Biochemist: The target is 7,8-dihydroneopterin aldolase from Acidimicrobiia: MTPDRLELRGLRFLARCGVPLEERRRPQPLEVDLDVHLDLGPAGRSDDVADTVDYGGVCSAAERAVTSAPAALLEHLAERVADAVLAADERIAEVVVGVRKLRPPVASHLASAGVRVYRVR

The starting minibinder is: DGEKEIEELFKKLNRALVKIYFKFDDEEIEEVIEELFEDMSDAGDPDDPEKIIELLKELKEFMEDFDDDDKEDFLEQLDYFEEQFEEFAEENQ

Structural biologist: All structures and binding effects here are computed, not measured.

Biochemist: Does changing the binder's Y to L at position 21 and E to R at position 30 weaken or strengthen association?

Structural biologist: It weakens it sharply in the prediction, leaving no reliable pose. In the parent, Y21 lies against target L14 and P29 and hydrogen-bonds to target R103, which also pairs with binder E30. Leucine cannot make that bond and arginine may repel R103, so either mutation could be responsible.

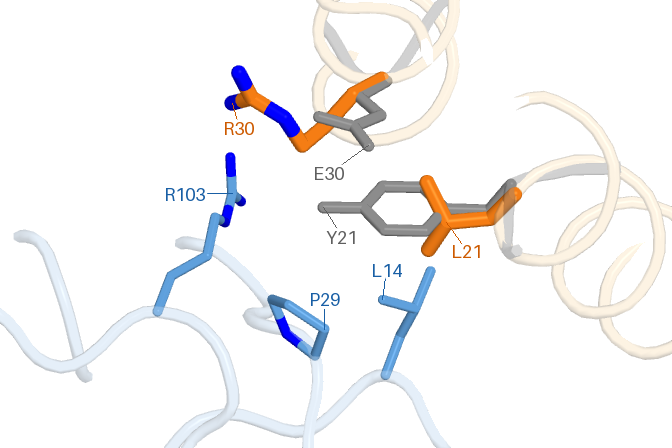
Y to L at position 21 and E to R at position 30, overlaid on the parent's pose near L14, P29 and R103, with old side chains gray, new ones orange and target residues blue. These views use one predicted model apiece and draw its polar contacts as dashes; the discussion ignores those that don't recur across predictions.

Biochemist: With I to H at position 33 and E to D at position 34, what would you anticipate?

Structural biologist: A steep predicted decline, with no dependable placement. The parent's I33 grazes target L14, and its E34 forms a salt bridge with target R103. Histidine adds polarity beside a hydrophobic residue while aspartate shortens the acid's reach; either might matter.

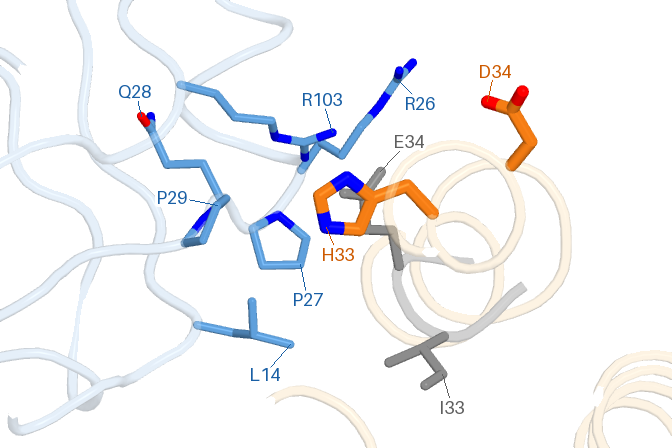
I to H at position 33 and E to D at position 34, overlaid on the parent's pose near target L14, P27 and R103.

Biochemist: Would I to L at position 33 with E to A at position 34 leave binding unaffected?

Structural biologist: No, predicted binding drops, and the pose is uncertain. Leucine keeps position 33 hydrophobic, but alanine cannot pair with target R103. Their effects cannot be separated.

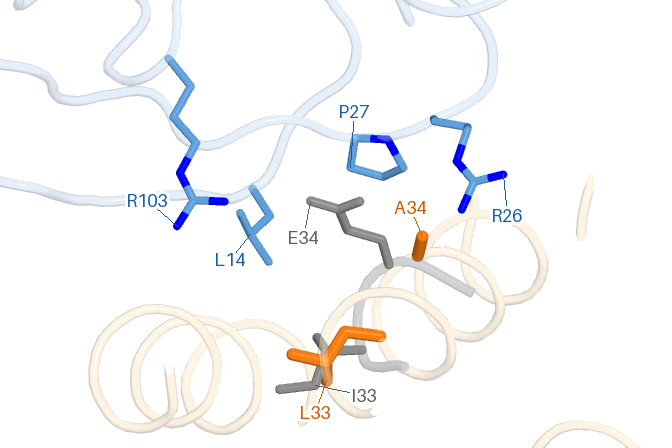
I to L at position 33 and E to A at position 34, with target L14, P27 and R103.

Biochemist: Suppose we introduce K to L at position 11 and F to V at position 37. What happens?

Structural biologist: Predicted binding improves, and this becomes the parent. Where K11 had no lasting contact, L11 rests against target E63 and R64, plausibly along their aliphatic stems. The smaller V37 still meets target L14 and P27. Binder E8 now pairs with target R64, and binder R15 reaches target S60 and E63. Meanwhile, binder F22 leaves target F13 and L14, and binder E34 loses its salt bridge. Neither mutation can take sole credit.

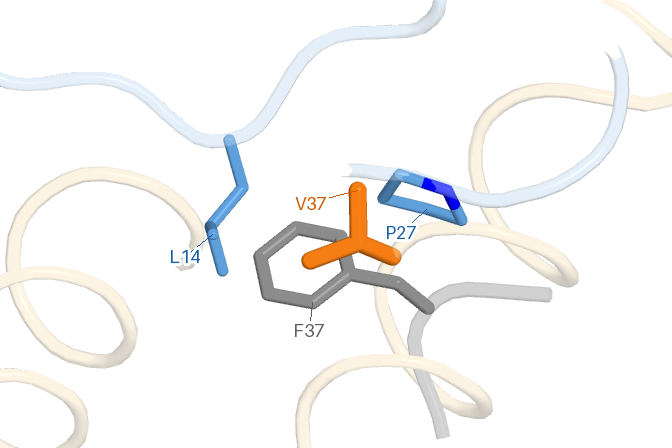
F to V at position 37, with target L14 and P27.

Biochemist: Does L to Y at position 11 with Y to I at position 21 strengthen or weaken association?

Structural biologist: It weakens it in the model. Y11 keeps target E63 but loses R64, while I21 keeps target L14 but loses P29 and R103. Binder R15 also loses its hydrogen bond to target S60. Both positions cover less of the target, which may outweigh binder N14's new contacts with target L14.

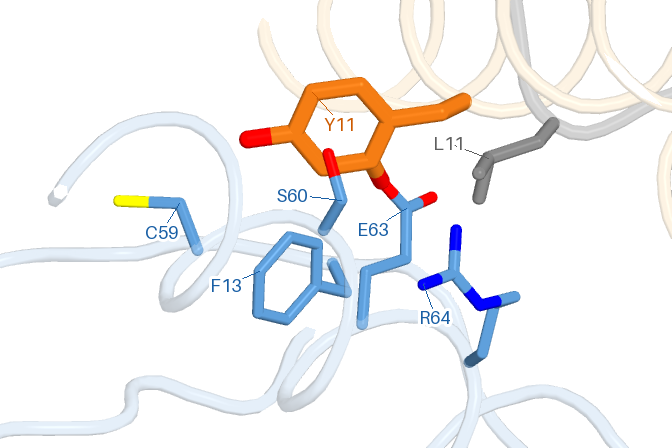
L to Y at position 11, with target S60, E63 and R64.

Biochemist: What would you expect from F to E at position 22 and V to W at position 37?

Structural biologist: A large predicted decline, without a credible pose. The parent's F22 touches target R12, P29 and L102, and glutamate gives up that aromatic surface. Tryptophan may also crowd target L14 and P27, where valine fits.

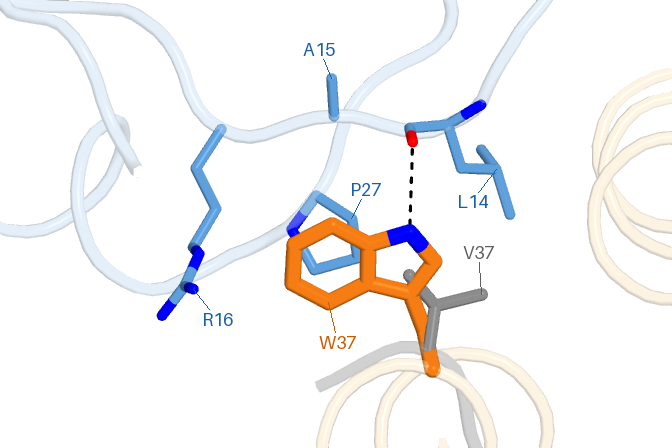
V to W at position 37, with target L14, R16 and P27.

Biochemist: Is it true that S to G at position 41 leaves binding unaffected?

Structural biologist: Yes, essentially, in the prediction. S41 only brushes target R16 in this parent, and glycine hydrogen-bonds to it through the backbone. The hydroxyl seems dispensable, but the parent stays.

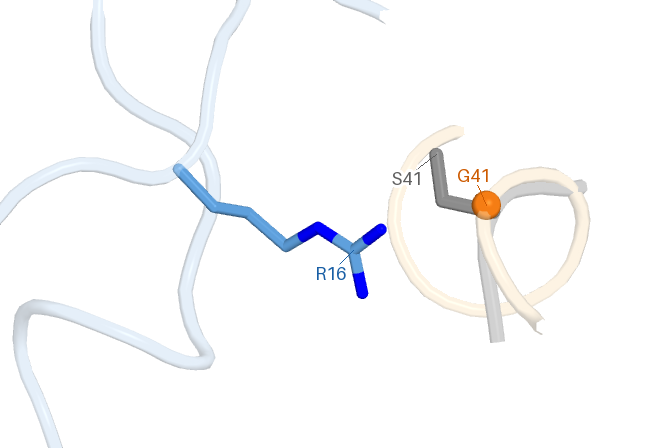
S to G at position 41, with target R16.

Biochemist: Suppose the next round brings E to Q at position 38?

Structural biologist: Little change is predicted, so it is not kept. Both side chains lie against target P27, suggesting that this contact needs no charge. Binder Y21 stops packing against target R103, at no evident cost.

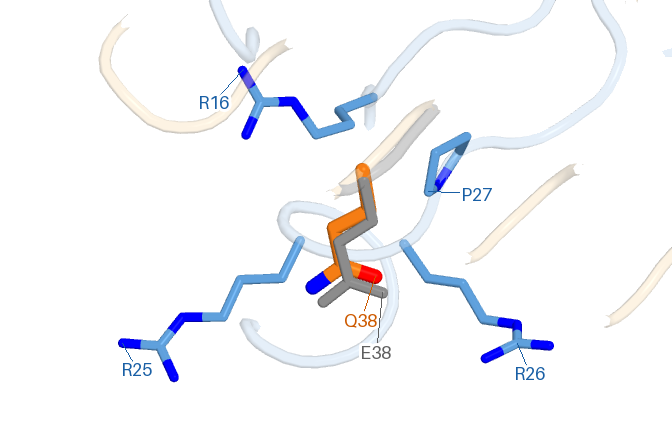
E to Q at position 38, with target R16, R26 and P27.

Biochemist: Does Y to E at position 21 weaken or strengthen association?

Structural biologist: It weakens the modelled association. Glutamate forms a salt bridge with target R103 but surrenders the ring's packing against target L14, P29 and R103. Other contacts shift both ways. I infer that a charge pair here cannot replace covering that hydrophobic patch.

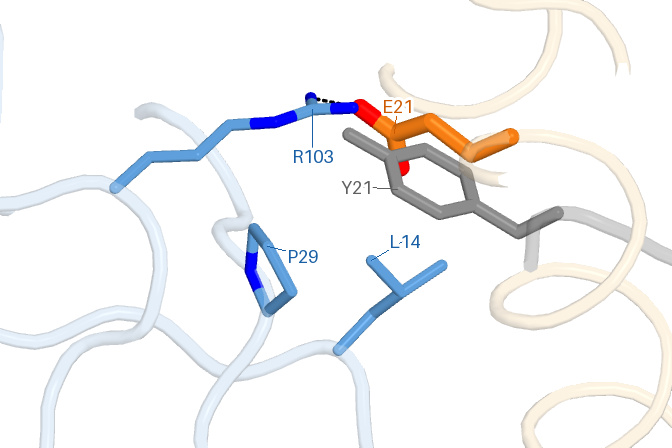
Y to E at position 21, with target L14, P29 and R103.

Biochemist: What do you anticipate for E to D at position 7?

Structural biologist: Essentially no predicted change, and the parent stands. Neither acid holds a persistent contact with the target, though binder Y21's packing against target R103 again slips.

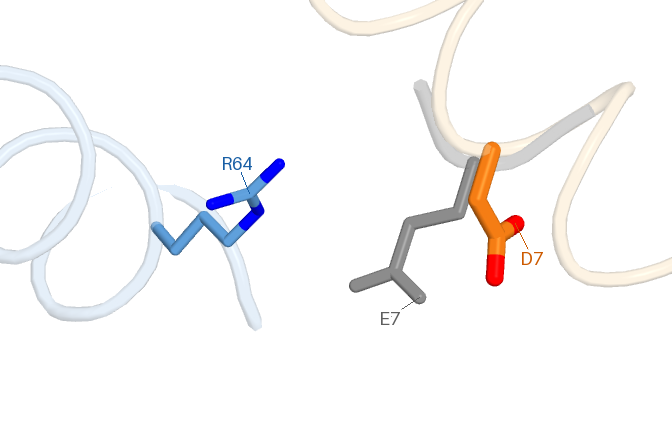
E to D at position 7, with target R64.

Biochemist: Would Y to W at position 21 and F to W at position 22 leave binding as it is?

Structural biologist: No, computed binding falls. W21 still covers target L14, P29 and R103 but lacks tyrosine's hydrogen bond. W22 retains target P29 and L102 but loses R12, and binder E8 parts from target R64. The larger rings may fit less well, though I cannot single one out.

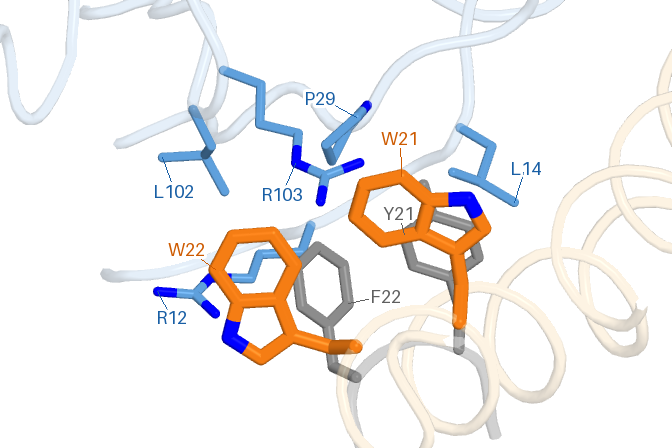
Y to W at position 21 and F to W at position 22, with target R12, L14, P29, L102 and R103.

Biochemist: What happens if we introduce V to R at position 37?

Structural biologist: Predicted binding weakens greatly, and no trustworthy pose remains. Valine sits against target L14 and P27. Arginine probably fails by bringing a long, charged side chain to that nonpolar spot, on an already arginine-rich surface.

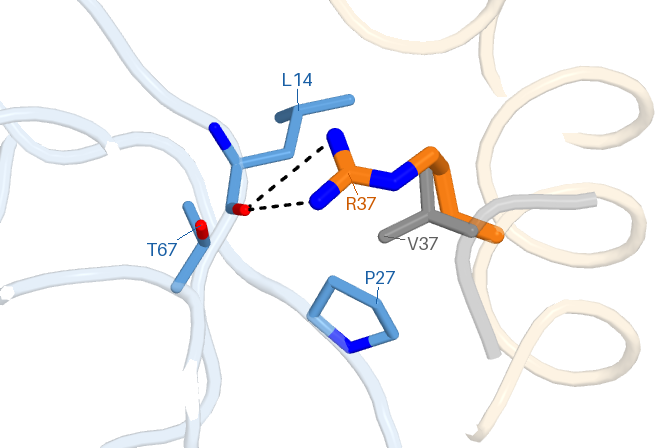
V to R at position 37, with target L14, P27 and T67.

Biochemist: Does E to D at position 8 strengthen or weaken association?

Structural biologist: Neither, in the model. The shorter acid still forms the salt bridge with target R64, so either length appears to serve. The parent keeps E8.

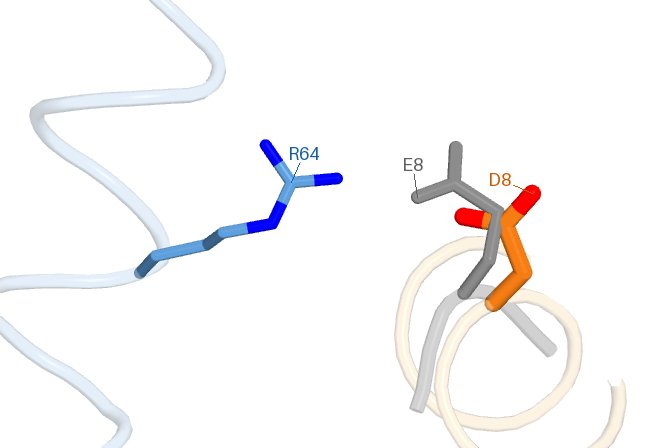
E to D at position 8, with target R64.

Biochemist: What would you expect from F to D at position 22 and S to Q at position 41?

Structural biologist: A predicted improvement, giving a new parent. D22 trades the ring's packing for a salt bridge with target R12. Q41 reaches further than serine, hydrogen-bonding to target R16 and the backbone of L14 while touching T67. Binder N14 also bonds to that backbone, and binder E34 settles against target R26 and P27. Target R103 loses its hydrogen bond with binder Y21 and its salt bridge with binder D25. Glutamine's added contacts are a plausible cause, but it is not tested alone.

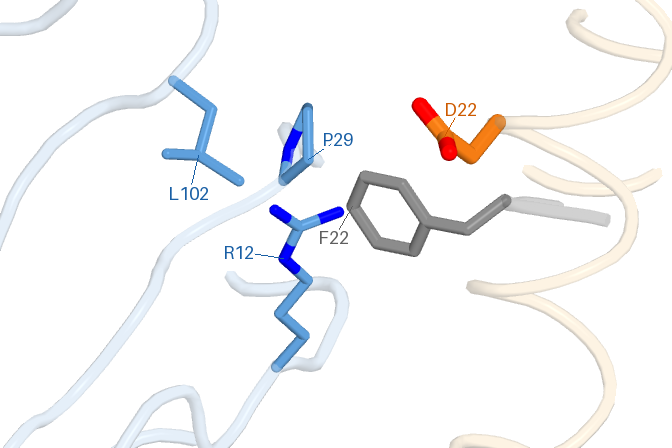
F to D at position 22, with target R12, P29 and L102.

Biochemist: Is binding unaffected by D to L at position 22?

Structural biologist: No, predicted binding rises, and this is carried forward. Leucine gives up the salt bridge with target R12 and lies against P29. Binder D25 regains target R103, while binder E8 loses target R64. As with tyrosine versus glutamate at position 21, nonpolar contact near P29 seems worth more than a charge pair.

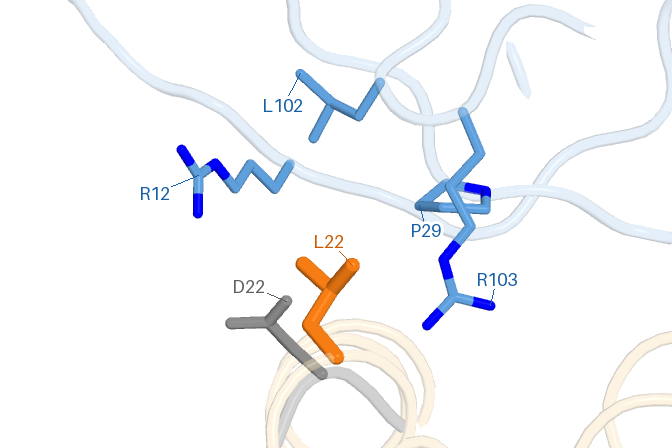
D to L at position 22, with target R12, P29, L102 and R103.

Biochemist: Suppose we introduce N to Q at position 14 and P to L at position 49?

Structural biologist: Binding is expected to weaken. Binder N14 packs against target L14 and hydrogen-bonds to its backbone, whereas the longer glutamine merely skims target L14 and T67. The lost bond may explain it. Neither residue at position 49 makes steady contact, but an effect on the binder's fold is possible.

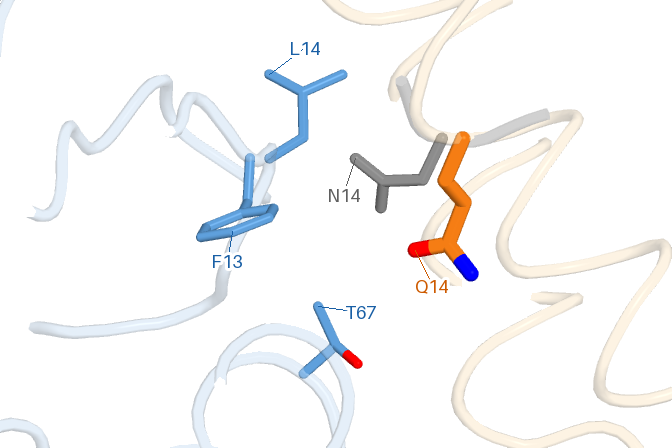
N to Q at position 14, with target F13, L14 and T67.

Biochemist: Does V to T at position 18 weaken or strengthen association?

Structural biologist: Neither, by the prediction, so valine stays. The similarly shaped threonine keeps target R12, F13 and L14, loses P29, and hydrogen-bonds to the L14 backbone. Binder N14 stops packing against target L14. The gain and losses appear to cancel.

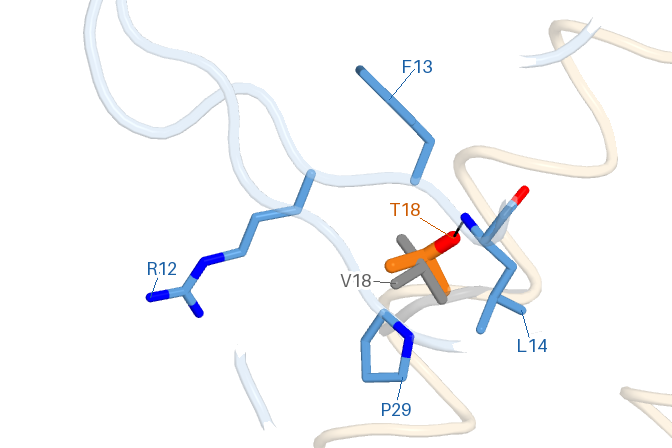
V to T at position 18, with target R12, F13, L14 and P29.

Biochemist: Which design is best overall?

Structural biologist: The one with K to L at position 11, F to L at position 22, F to V at position 37 and S to Q at position 41. It has a confidently modelled interface and is predicted to bind far better than the start: DGEKEIEELFLKLNRALVKIYLKFDDEEIEEVIEELVEDMQDAGDPDDPEKIIELLKELKEFMEDFDDDDKEDFLEQLDYFEEQFEEFAEENQ

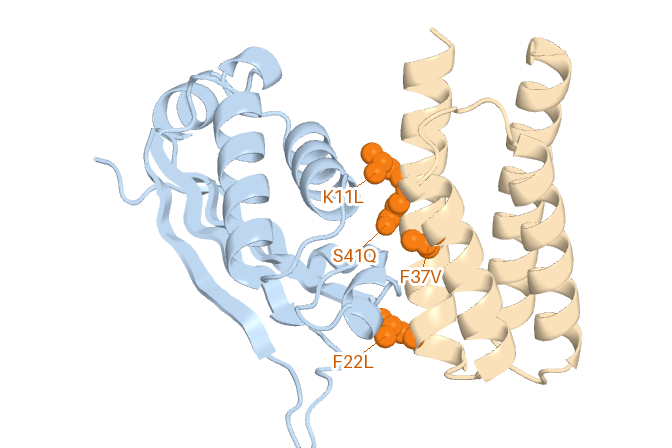
The final complex, with the target pale blue, the binder pale orange and side chains that differ from the start as orange spheres.

Biochemist: What does this target want from a binder?

Structural biologist: The predictions favor covering target L14, P27 and P29 with nonpolar surface from the binder's first two helices: a small branched residue at 18, tyrosine at 21, leucine at 22 and valine at 37. Binder L11 extends the packing to target E63 and R64.

Around that core, they favor binder N14 and Q41 hydrogen-bonding to the target's L14 backbone. In the best design, binder R15 also engages target S60 and E63, while binder D25 and E30 pair with target R103, and binder D42 with target R16.

They disfavor arginine at 37, and acids in place of tyrosine at 21 or leucine at 22, even when a salt bridge forms. Tryptophans at 21, 22 and 37 also look unpromising, though that evidence comes only from paired mutations.